# Reading the interface between a minibinder and a DUF2384 protein

The starting design is a helical minibinder of 92 residues, modelled against a DUF2384 domain-containing protein from Hyphomicrobiales.

Target sequence: MSNEARAKRETADDGKEAGNFPAVLPPDFIVGSDRLDRLRQMGFSNDEIYAIVAPRRTLDRRIQTGRMLSAGESDRVLRLERVHEHAERTLGSRDKAGRWLRKENRALGGAIPIRLLESETGAYMVEEVLTRIDFGMFS

Starting design: MKVSRKELVKALEEVFEDLSEEEKYMANIAYEVLFNAFKKSGGKPPKAKDFKGYSKRELVYALYTLDRVIEKNPKLESDLKEIAKAIFKEMD

This is the structural model for those sequences.
């Protein structure tokens, strides 16, 4: 009892001592189908969207009914946006990012980066490569 | 390494308002990783072991955010690259 009470107080004080950084709680990350147009503007083809986000029939239904994307669909949309924007910053242009995402990559064991973005684990691998380029750090 | 935990937090706060919504989410996670690493190191520059216990995702978010801080604060580049080296060493 006493050790847990002390630990709880210290944890709360650490939060206060951690100071002034604004807390940004993640929202549920549920987005509308209008974000699909944003992906197309970034250069994703319909075939890529249907392979990574959700099948065409599913997305057409979302658009027709005005419904939000599912949690999984929303996660994949936001992941595509984030990784493409990261690649744009790293490589210097949208066109270079687009080409990079669609070429076999030795750092990824020959995998094509865009095909890894369906899963959270694959996205990590892609973003790790981008950060290594950012810092000039290759293993 | 010359950057303190307080100086890093201040630099993160200065860049935070310029970040997109998703980058703010990444920065929030990065803050947790970096703050706790300095806590584990006793306020000394963190080493790879001070980043144990974080997922690769969390460590990548920290690296991304450090790069954004360097862009705004070029004088911190040398110090923040040493922190980044420690993160990469833990990930390797």
């Amino acid at each position: 009892m006493s050790n847990e009470a002390r630990a709880k107080r210290e944890t709360a004080d650490d939060g206060k001592e951690a100071g002034n950084f604004p807390a940004v709680l993640p929202p549920d990350f549920i987005v509308g189908s209008d974000r699909l147009d944003r992906l197309r503007q970034m250069g994703f083809s319909n075939d890529e969207i249907y392979a990574i986000v959700a099948p065409r029939r599913t997305l057409d239904r979302r658009i027709q009914t005005g419904r939000m994307l599912s949690a999984g669909e929303s996660d994949r949309v936001l992941r595509l946006e984030r990784v493409h924007e990261h690649a744009e910053r790293t490589l210097g242009s949208r066109d270079k990012a687009g080409r990079w995402l669609r070429k076999e990559n030795r750092a990824l064991g020959g995998a094509i980066p865009i095909r890894l973005l369906e899963s959270e684990t694959g996205a990590y691998m892609v973003e790790e490569v981008l950060t290594r380029i950012d810092f000039g750090m290759f293993s | 390494m010359k950057v303190s935990r307080k100086e890093l937090v201040k630099a993160l706060e200065e860049v935070f308002e310029d970040l997109s919504e998703e980058e703010k989410y990444m920065a929030n996670i990065a803050y947790e990783v970096l703050f706790n690493a300095f806590k584990k190191s006793g306020g000394k520059p963190p080493k790879a072991k001070d980043f144990k216990g974080y997922s690769k995702r969390e460590l990548v978010y920290a690296l991304y955010t450090l790069d954004r801080v360097i862009e705004k604060n070029p004088k911190l580049e040398s110090d923040l690259k040493e922190i980044a080296k420690a993160i990469f060493k833990e990930m390797d």

The binder's first two helices lie along a target loop that includes F21, P22 and V24. Its third and fourth helices meet a mostly helical surface, where target T131, F135 and M137 sit among the charged R89, E128, R132 and D134.

All structures and outcomes here come from computation, not from measurement. Each trial makes replacements in the binder and is compared with the running best, which at first is the starting design.

## 1. D67K

Applied to this binder, D67K is predicted to be strongly beneficial for binding the target. On helix 3, D67 forms a salt bridge with target R89 but sits close to the negative target D134. Lysine gives up the bridge, stays against target D134 and F135, and hydrogen-bonds to the D134 backbone. Relief of charge repulsion probably explains the gain. D67K is carried forward.

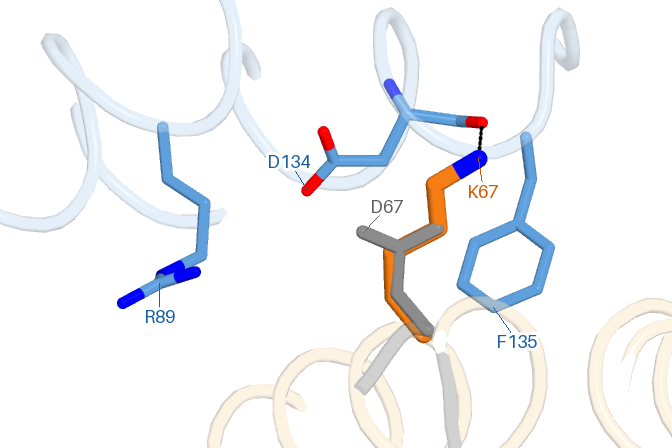
D67K beside target R89, D134 and F135, with the old side chain gray, the new one orange and target residues blue. Only one of the repeated predictions is pictured each time, with dashes for its possible hydrogen bonds; the text goes by what most predictions agree on, which may be fewer bonds.

## 2. E13K/Y25F

With E13K/Y25F, predicted binding holds steady. Position 13, on helix 1, exchanges contact with target G19 for target F21. On helix 2, phenylalanine rests against target P27 as tyrosine does, suggesting that the hydroxyl adds little. The running best is unchanged.

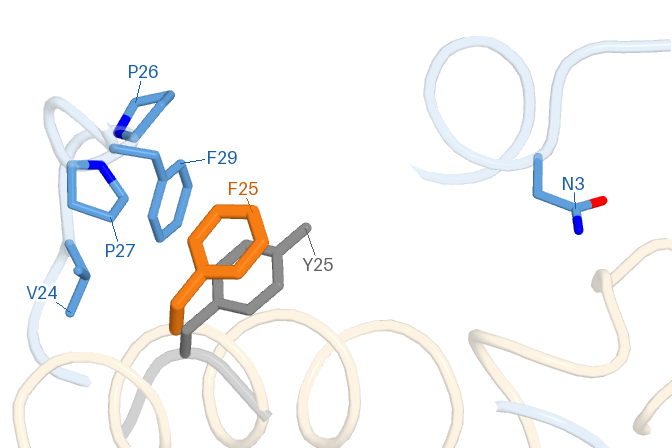
Y25F with target V24, P26, P27 and F29.

## 3. Y25S/R68Q

The computed effect of Y25S/R68Q on binding is detrimental. The small serine loses contact with target P27. On helix 3, Q68 hydrogen-bonds to target R89, replacing an arginine that lies against it despite their like charges. Lost packing at either site may outweigh the new bond, and neither replacement is kept.

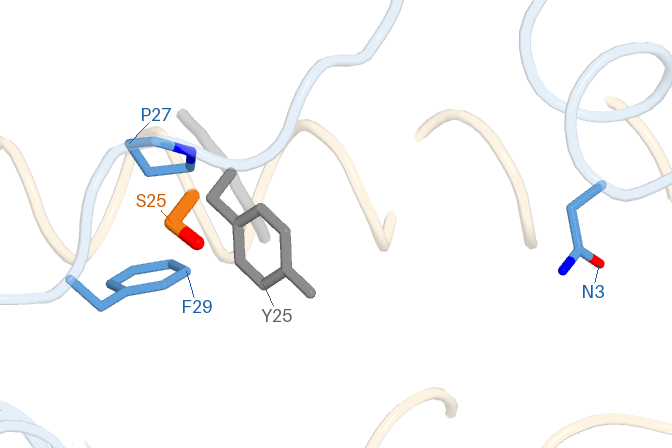
Y25S with target N3, P27 and F29.

## 4. F16Y

Given F16Y, the variant is expected to roughly equal the running best in binding the target. F16, on helix 1, leans on target F21 and P22, whereas tyrosine finds no lasting contact. The binder shifts and its R57 meets target E120, which may compensate. F16 stays.

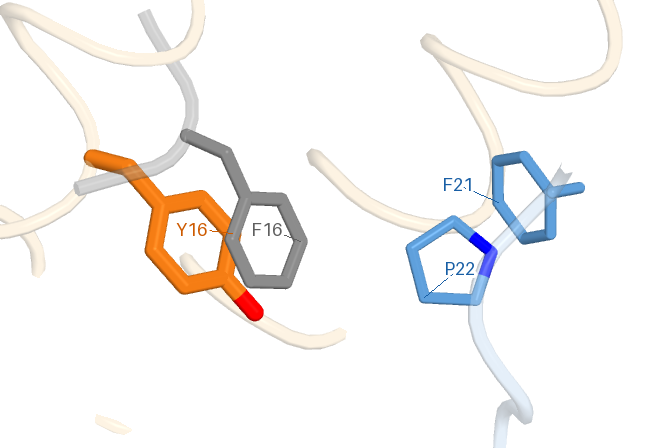
F16Y beside target F21 and P22.

## 5. R5F/V60L

Applied to this binder, R5F/V60L is predicted to benefit binding. R5, on helix 1, only grazes target E17, and F5 has no stable partner. On helix 3, V60 touches target E127 and E128, while the longer leucine spans E128 and T131. The binder also gains contacts with target F21 and P26.

Leucine's fit is the likelier cause, although the pair does not separate the two effects. Both replacements enter the running best.

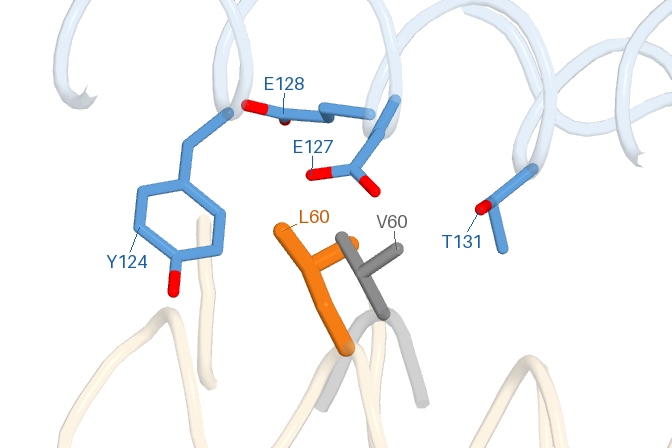
V60L with target Y124, E127, E128 and T131.

## 6. E13D/K67L

With E13D/K67L, modelled binding weakens sharply. The shorter D13 no longer reaches target F21. L67 still lies against target D134 and F135, but lacks lysine's charge and its hydrogen bond. The binder moves, and its K56 loses a salt bridge to target E128. A positive charge near target D134 may matter, though D13 could share the blame. Both are dropped.

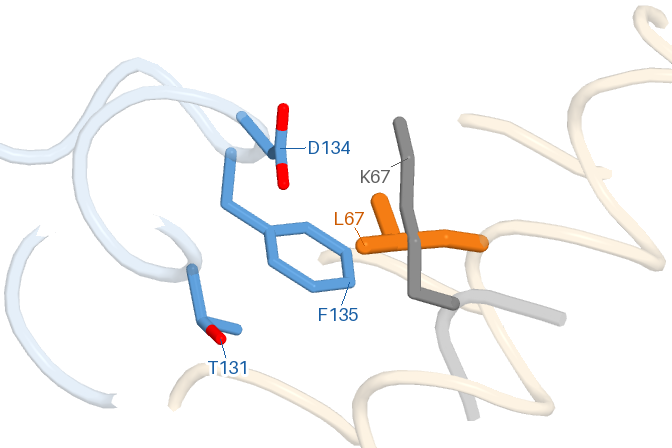
K67L beside target T131, D134 and F135.

## 7. Y25I

The predicted effect of Y25I on binding is neutral. Tyrosine now covers target P26 and P27, and isoleucine retains only P27. Together with the phenylalanine and serine variants, this suggests that nonpolar bulk reaching that proline is sufficient, with or without a ring. Y25 stays.

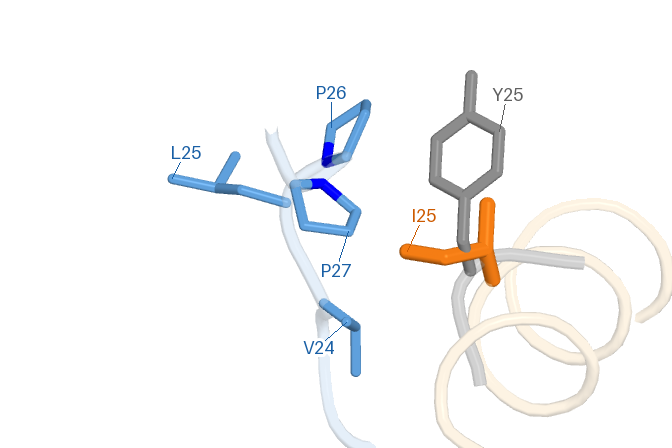
Y25I along target V24, L25, P26 and P27.

## 8. Y64W/F88K

Given Y64W/F88K, the variant is expected to fall far short of the running best. On helix 3, W64 preserves tyrosine's contact with target H86. On helix 4, F88 nestles among target T131, R132, F135 and M137, and lysine keeps only the M137 packing. It also approaches the positive target R132 and pairs with target E128, which loses its bridge to binder K56. Removing the ring probably does most of the damage, but W64 is not tested alone. Neither is kept.

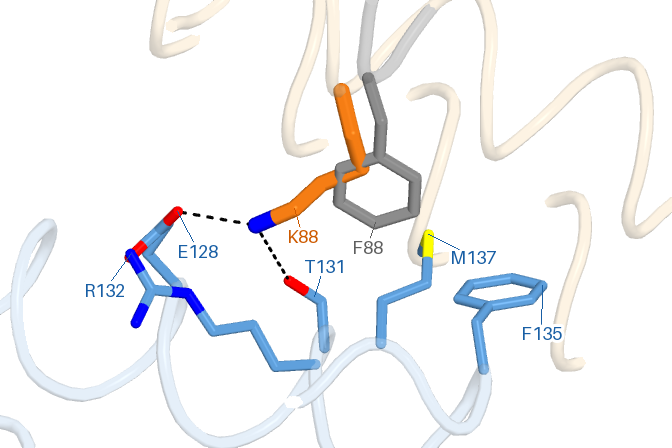
F88K among target E128, T131, R132, F135 and M137.

## 9. F88E

Applied alone, F88E is predicted to be highly detrimental to binding. Glutamate forms a salt bridge with target R132 and still touches M137, but loses target T131 and F135. Binder K67 also loses its hydrogen bond. Variants with either charge at position 88 fare badly, so a salt bridge appears to be a poor substitute for broad nonpolar contact. F88 remains.

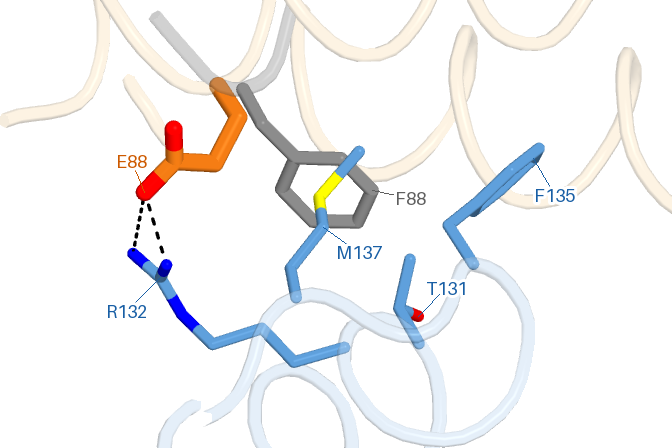
F88E among target T131, R132, F135 and M137.

## 10. F35E

With F35E, computed binding is essentially unchanged. F35, on helix 2, touches target A18, while glutamate makes no persistent contact. Unlike F88, this ring seems peripheral, which shows how much the cost of a replacement depends on its surroundings. The running best keeps F35.

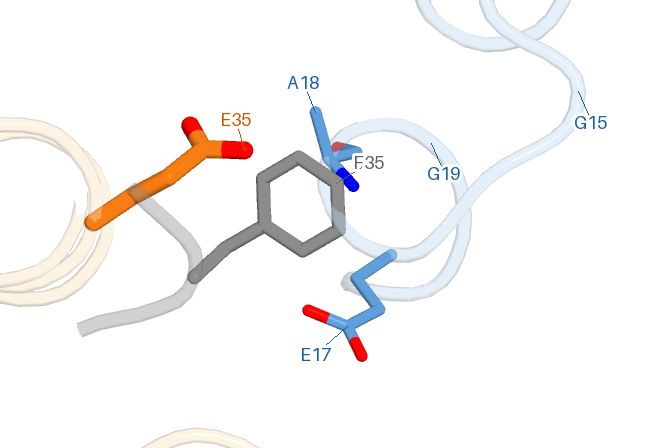
F35E near target G15, E17, A18 and G19.

## 11. E13R/E21A

The effect of E13R/E21A on binding is predicted to be neutral. R13 stays against target F21 and adds a hydrogen bond to the target N20 backbone. Binder position 21, on helix 2, only skims the loop before and after. The binder shifts, and its N28 bonds to the target V24 backbone. The added bonds bring no clear benefit, for reasons the contacts leave open, and the pair is set aside.

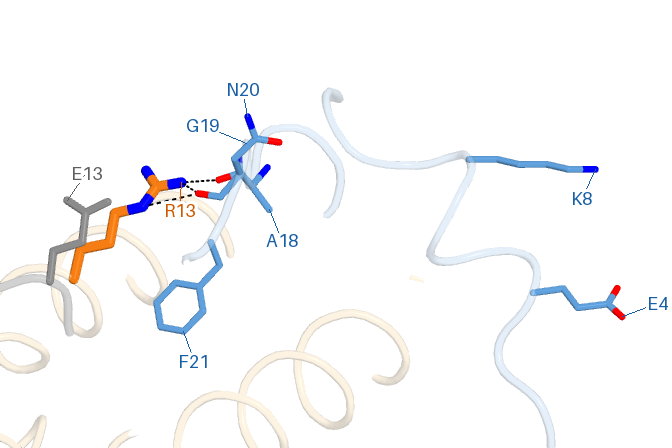
E13R with target A18, G19, N20 and F21.

## 12. E13Q/N28M

Given E13Q/N28M, the variant is expected to match the running best. Q13 maintains contact with target F21. On helix 2, methionine gives up asparagine's hydrogen bond to the target P22 backbone and settles against target V24, plausibly an even trade of polar for nonpolar contact. Neither is adopted.

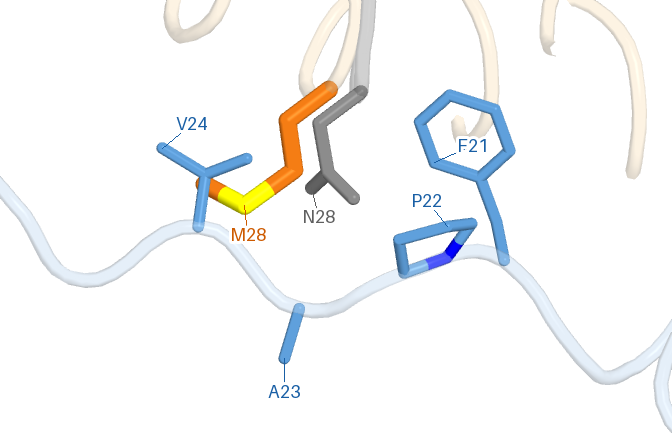
N28M along target F21, P22, A23 and V24.

## 13. L63R

Applied to this binder, L63R is predicted to harm binding severely. L63, on helix 3, sits against target T131 and F135. Arginine instead hydrogen-bonds to T131 and pairs with target E128, bringing its charge near target R132. Binder K56 and L60 both lose their hold on E128. Lost nonpolar packing, repulsion and disturbed neighbours probably outweigh the new bonds. L63 stays.

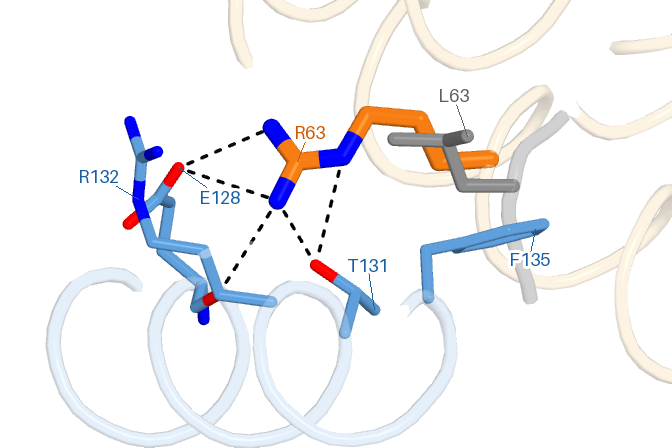
L63R among target E128, T131, R132 and F135.

## 14. E22F/E71D

With E22F/E71D, predicted binding improves. On helix 2, E22 forms a salt bridge with target R82, whereas phenylalanine lies against both R82 and target F29. On helix 3, shortening E71 removes a marginal contact with target R89. The binder repositions, and K67 loses its hydrogen bond to the target backbone, so that bond seems dispensable.

An aromatic ring can pack well with both another ring and arginine's flat end. That makes F22 the more plausible contributor, although it is not isolated. Both replacements are carried forward.

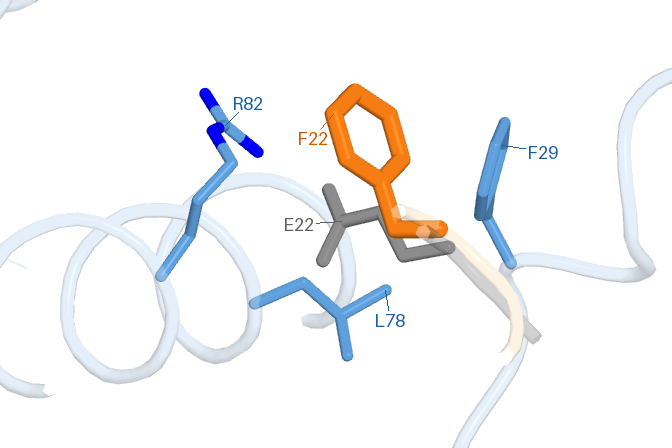
E22F beside target F29, L78 and R82.

## 15. L60F

The modelled effect of L60F on binding is unfavorable. Phenylalanine keeps leucine's contacts with target E128 and T131 and adds target Y124 and E127, but the binder shifts. The ring may be too bulky for the helices to sit as before, so touching more residues need not mean fitting better. L60 is retained.

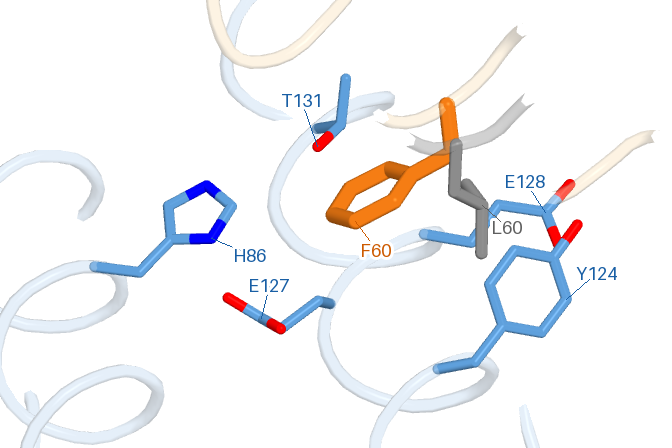
L60F with target H86, Y124, E127, E128 and T131.

## 16. L60T

Given L60T, the variant is expected to fall short of the running best. The smaller, more polar threonine touches target E127 in place of E128 and T131, and the binder moves. Across valine, threonine, phenylalanine and leucine, the site appears to prefer a nonpolar side chain of intermediate size. L60 again stays.

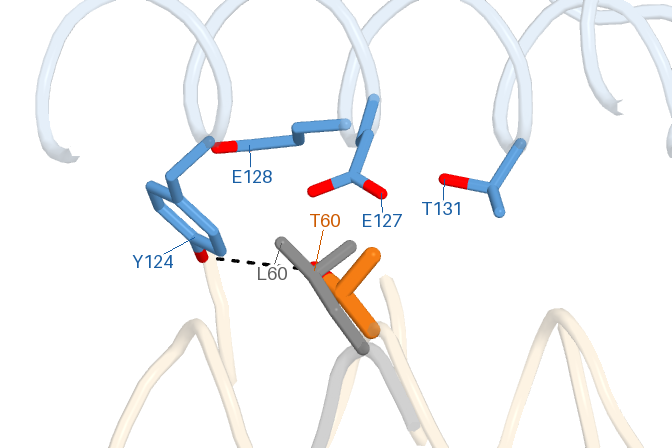
L60T with target Y124, E127, E128 and T131.

## 17. F22W/K81Y

Applied together, F22W/K81Y is predicted to be neutral for binding. Tryptophan keeps target R82 but loses target F29. On helix 4, Y81 preserves lysine's contact with target F135 and also reaches target M137. A loss and a gain may cancel, or both may be unimportant. The running best stands.

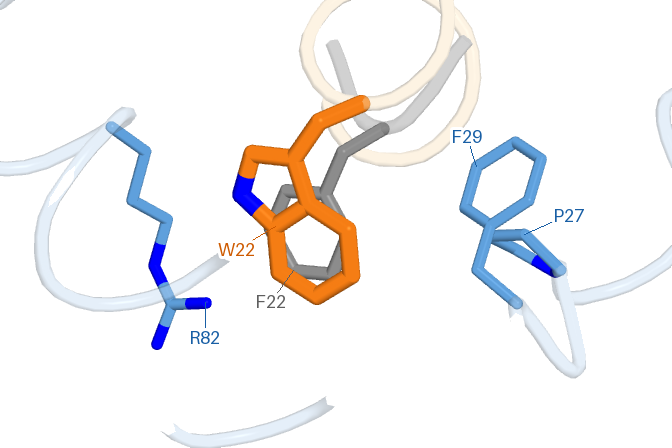
F22W near target P27, F29 and R82.

## 18. R57V/F88M

With R57V/F88M, computed binding weakens. On helix 3, V57 touches target Y124 as arginine does, and M88 meets the same target residues as phenylalanine. The binder shifts, however, and L60 loses target E128. The contacts say little about the cause, though flexible methionine may fill the site less well than a ring. Neither replacement is kept.

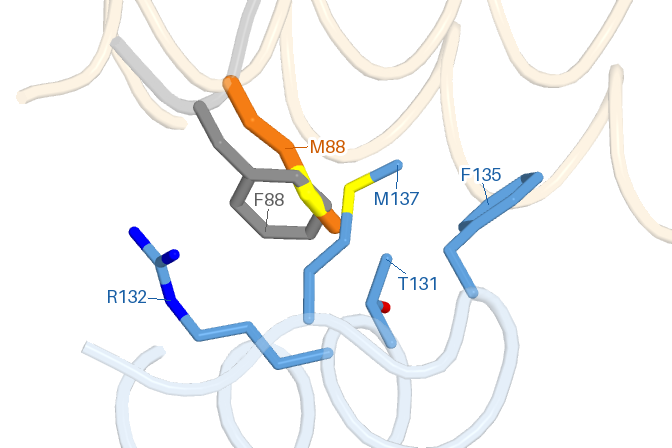
F88M among target T131, R132, F135 and M137.

## The overall best design

The best design carries R5F/E22F/V60L/D67K/E71D, from trials 1, 5 and 14. It is predicted to bind far better than the starting design, and its interface is modelled with confidence.

Final sequence: MKVSFKELVKALEEVFEDLSEFEKYMANIAYEVLFNAFKKSGGKPPKAKDFKGYSKRELLYALYTLKRVIDKNPKLESDLKEIAKAIFKEMD

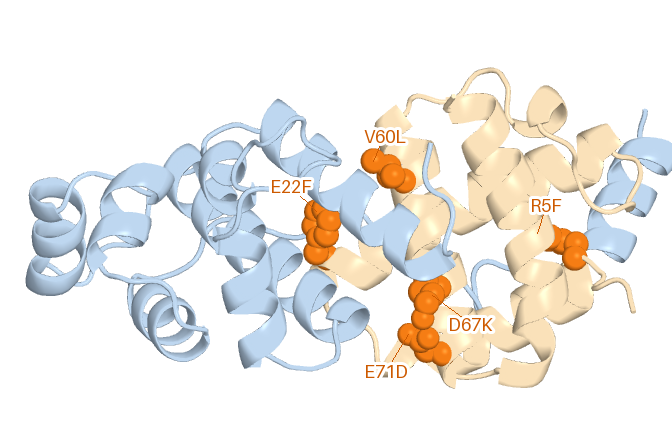
The whole final complex, with the target pale blue, the binder pale orange and side chains that differ from the start as orange spheres.

## What this target wants from a binder

The predictions favor a nonpolar core against target T131, F135 and M137, supplied by binder L63 and F88. Beside it, they favor leucine at position 60 over a bulkier ring or a small polar residue. At position 67, lysine is strongly preferred to aspartate, probably because it faces the acidic target D134.

On binder helix 2, the favored design places phenylalanine at position 22 against target F29 and R82, though that evidence comes from paired replacements. Position 25 appears to need a sizeable nonpolar side chain on target P27. Binder positions 16, 21, 28 and 35 tolerate the replacements tried, as does position 13 with lysine, arginine or glutamine.

The predictions argue against charges at binder positions 63 and 88, even when they form salt bridges, and against an acid at position 67. Above all, they favor preserving the close fit of the core over adding contacts that disturb it.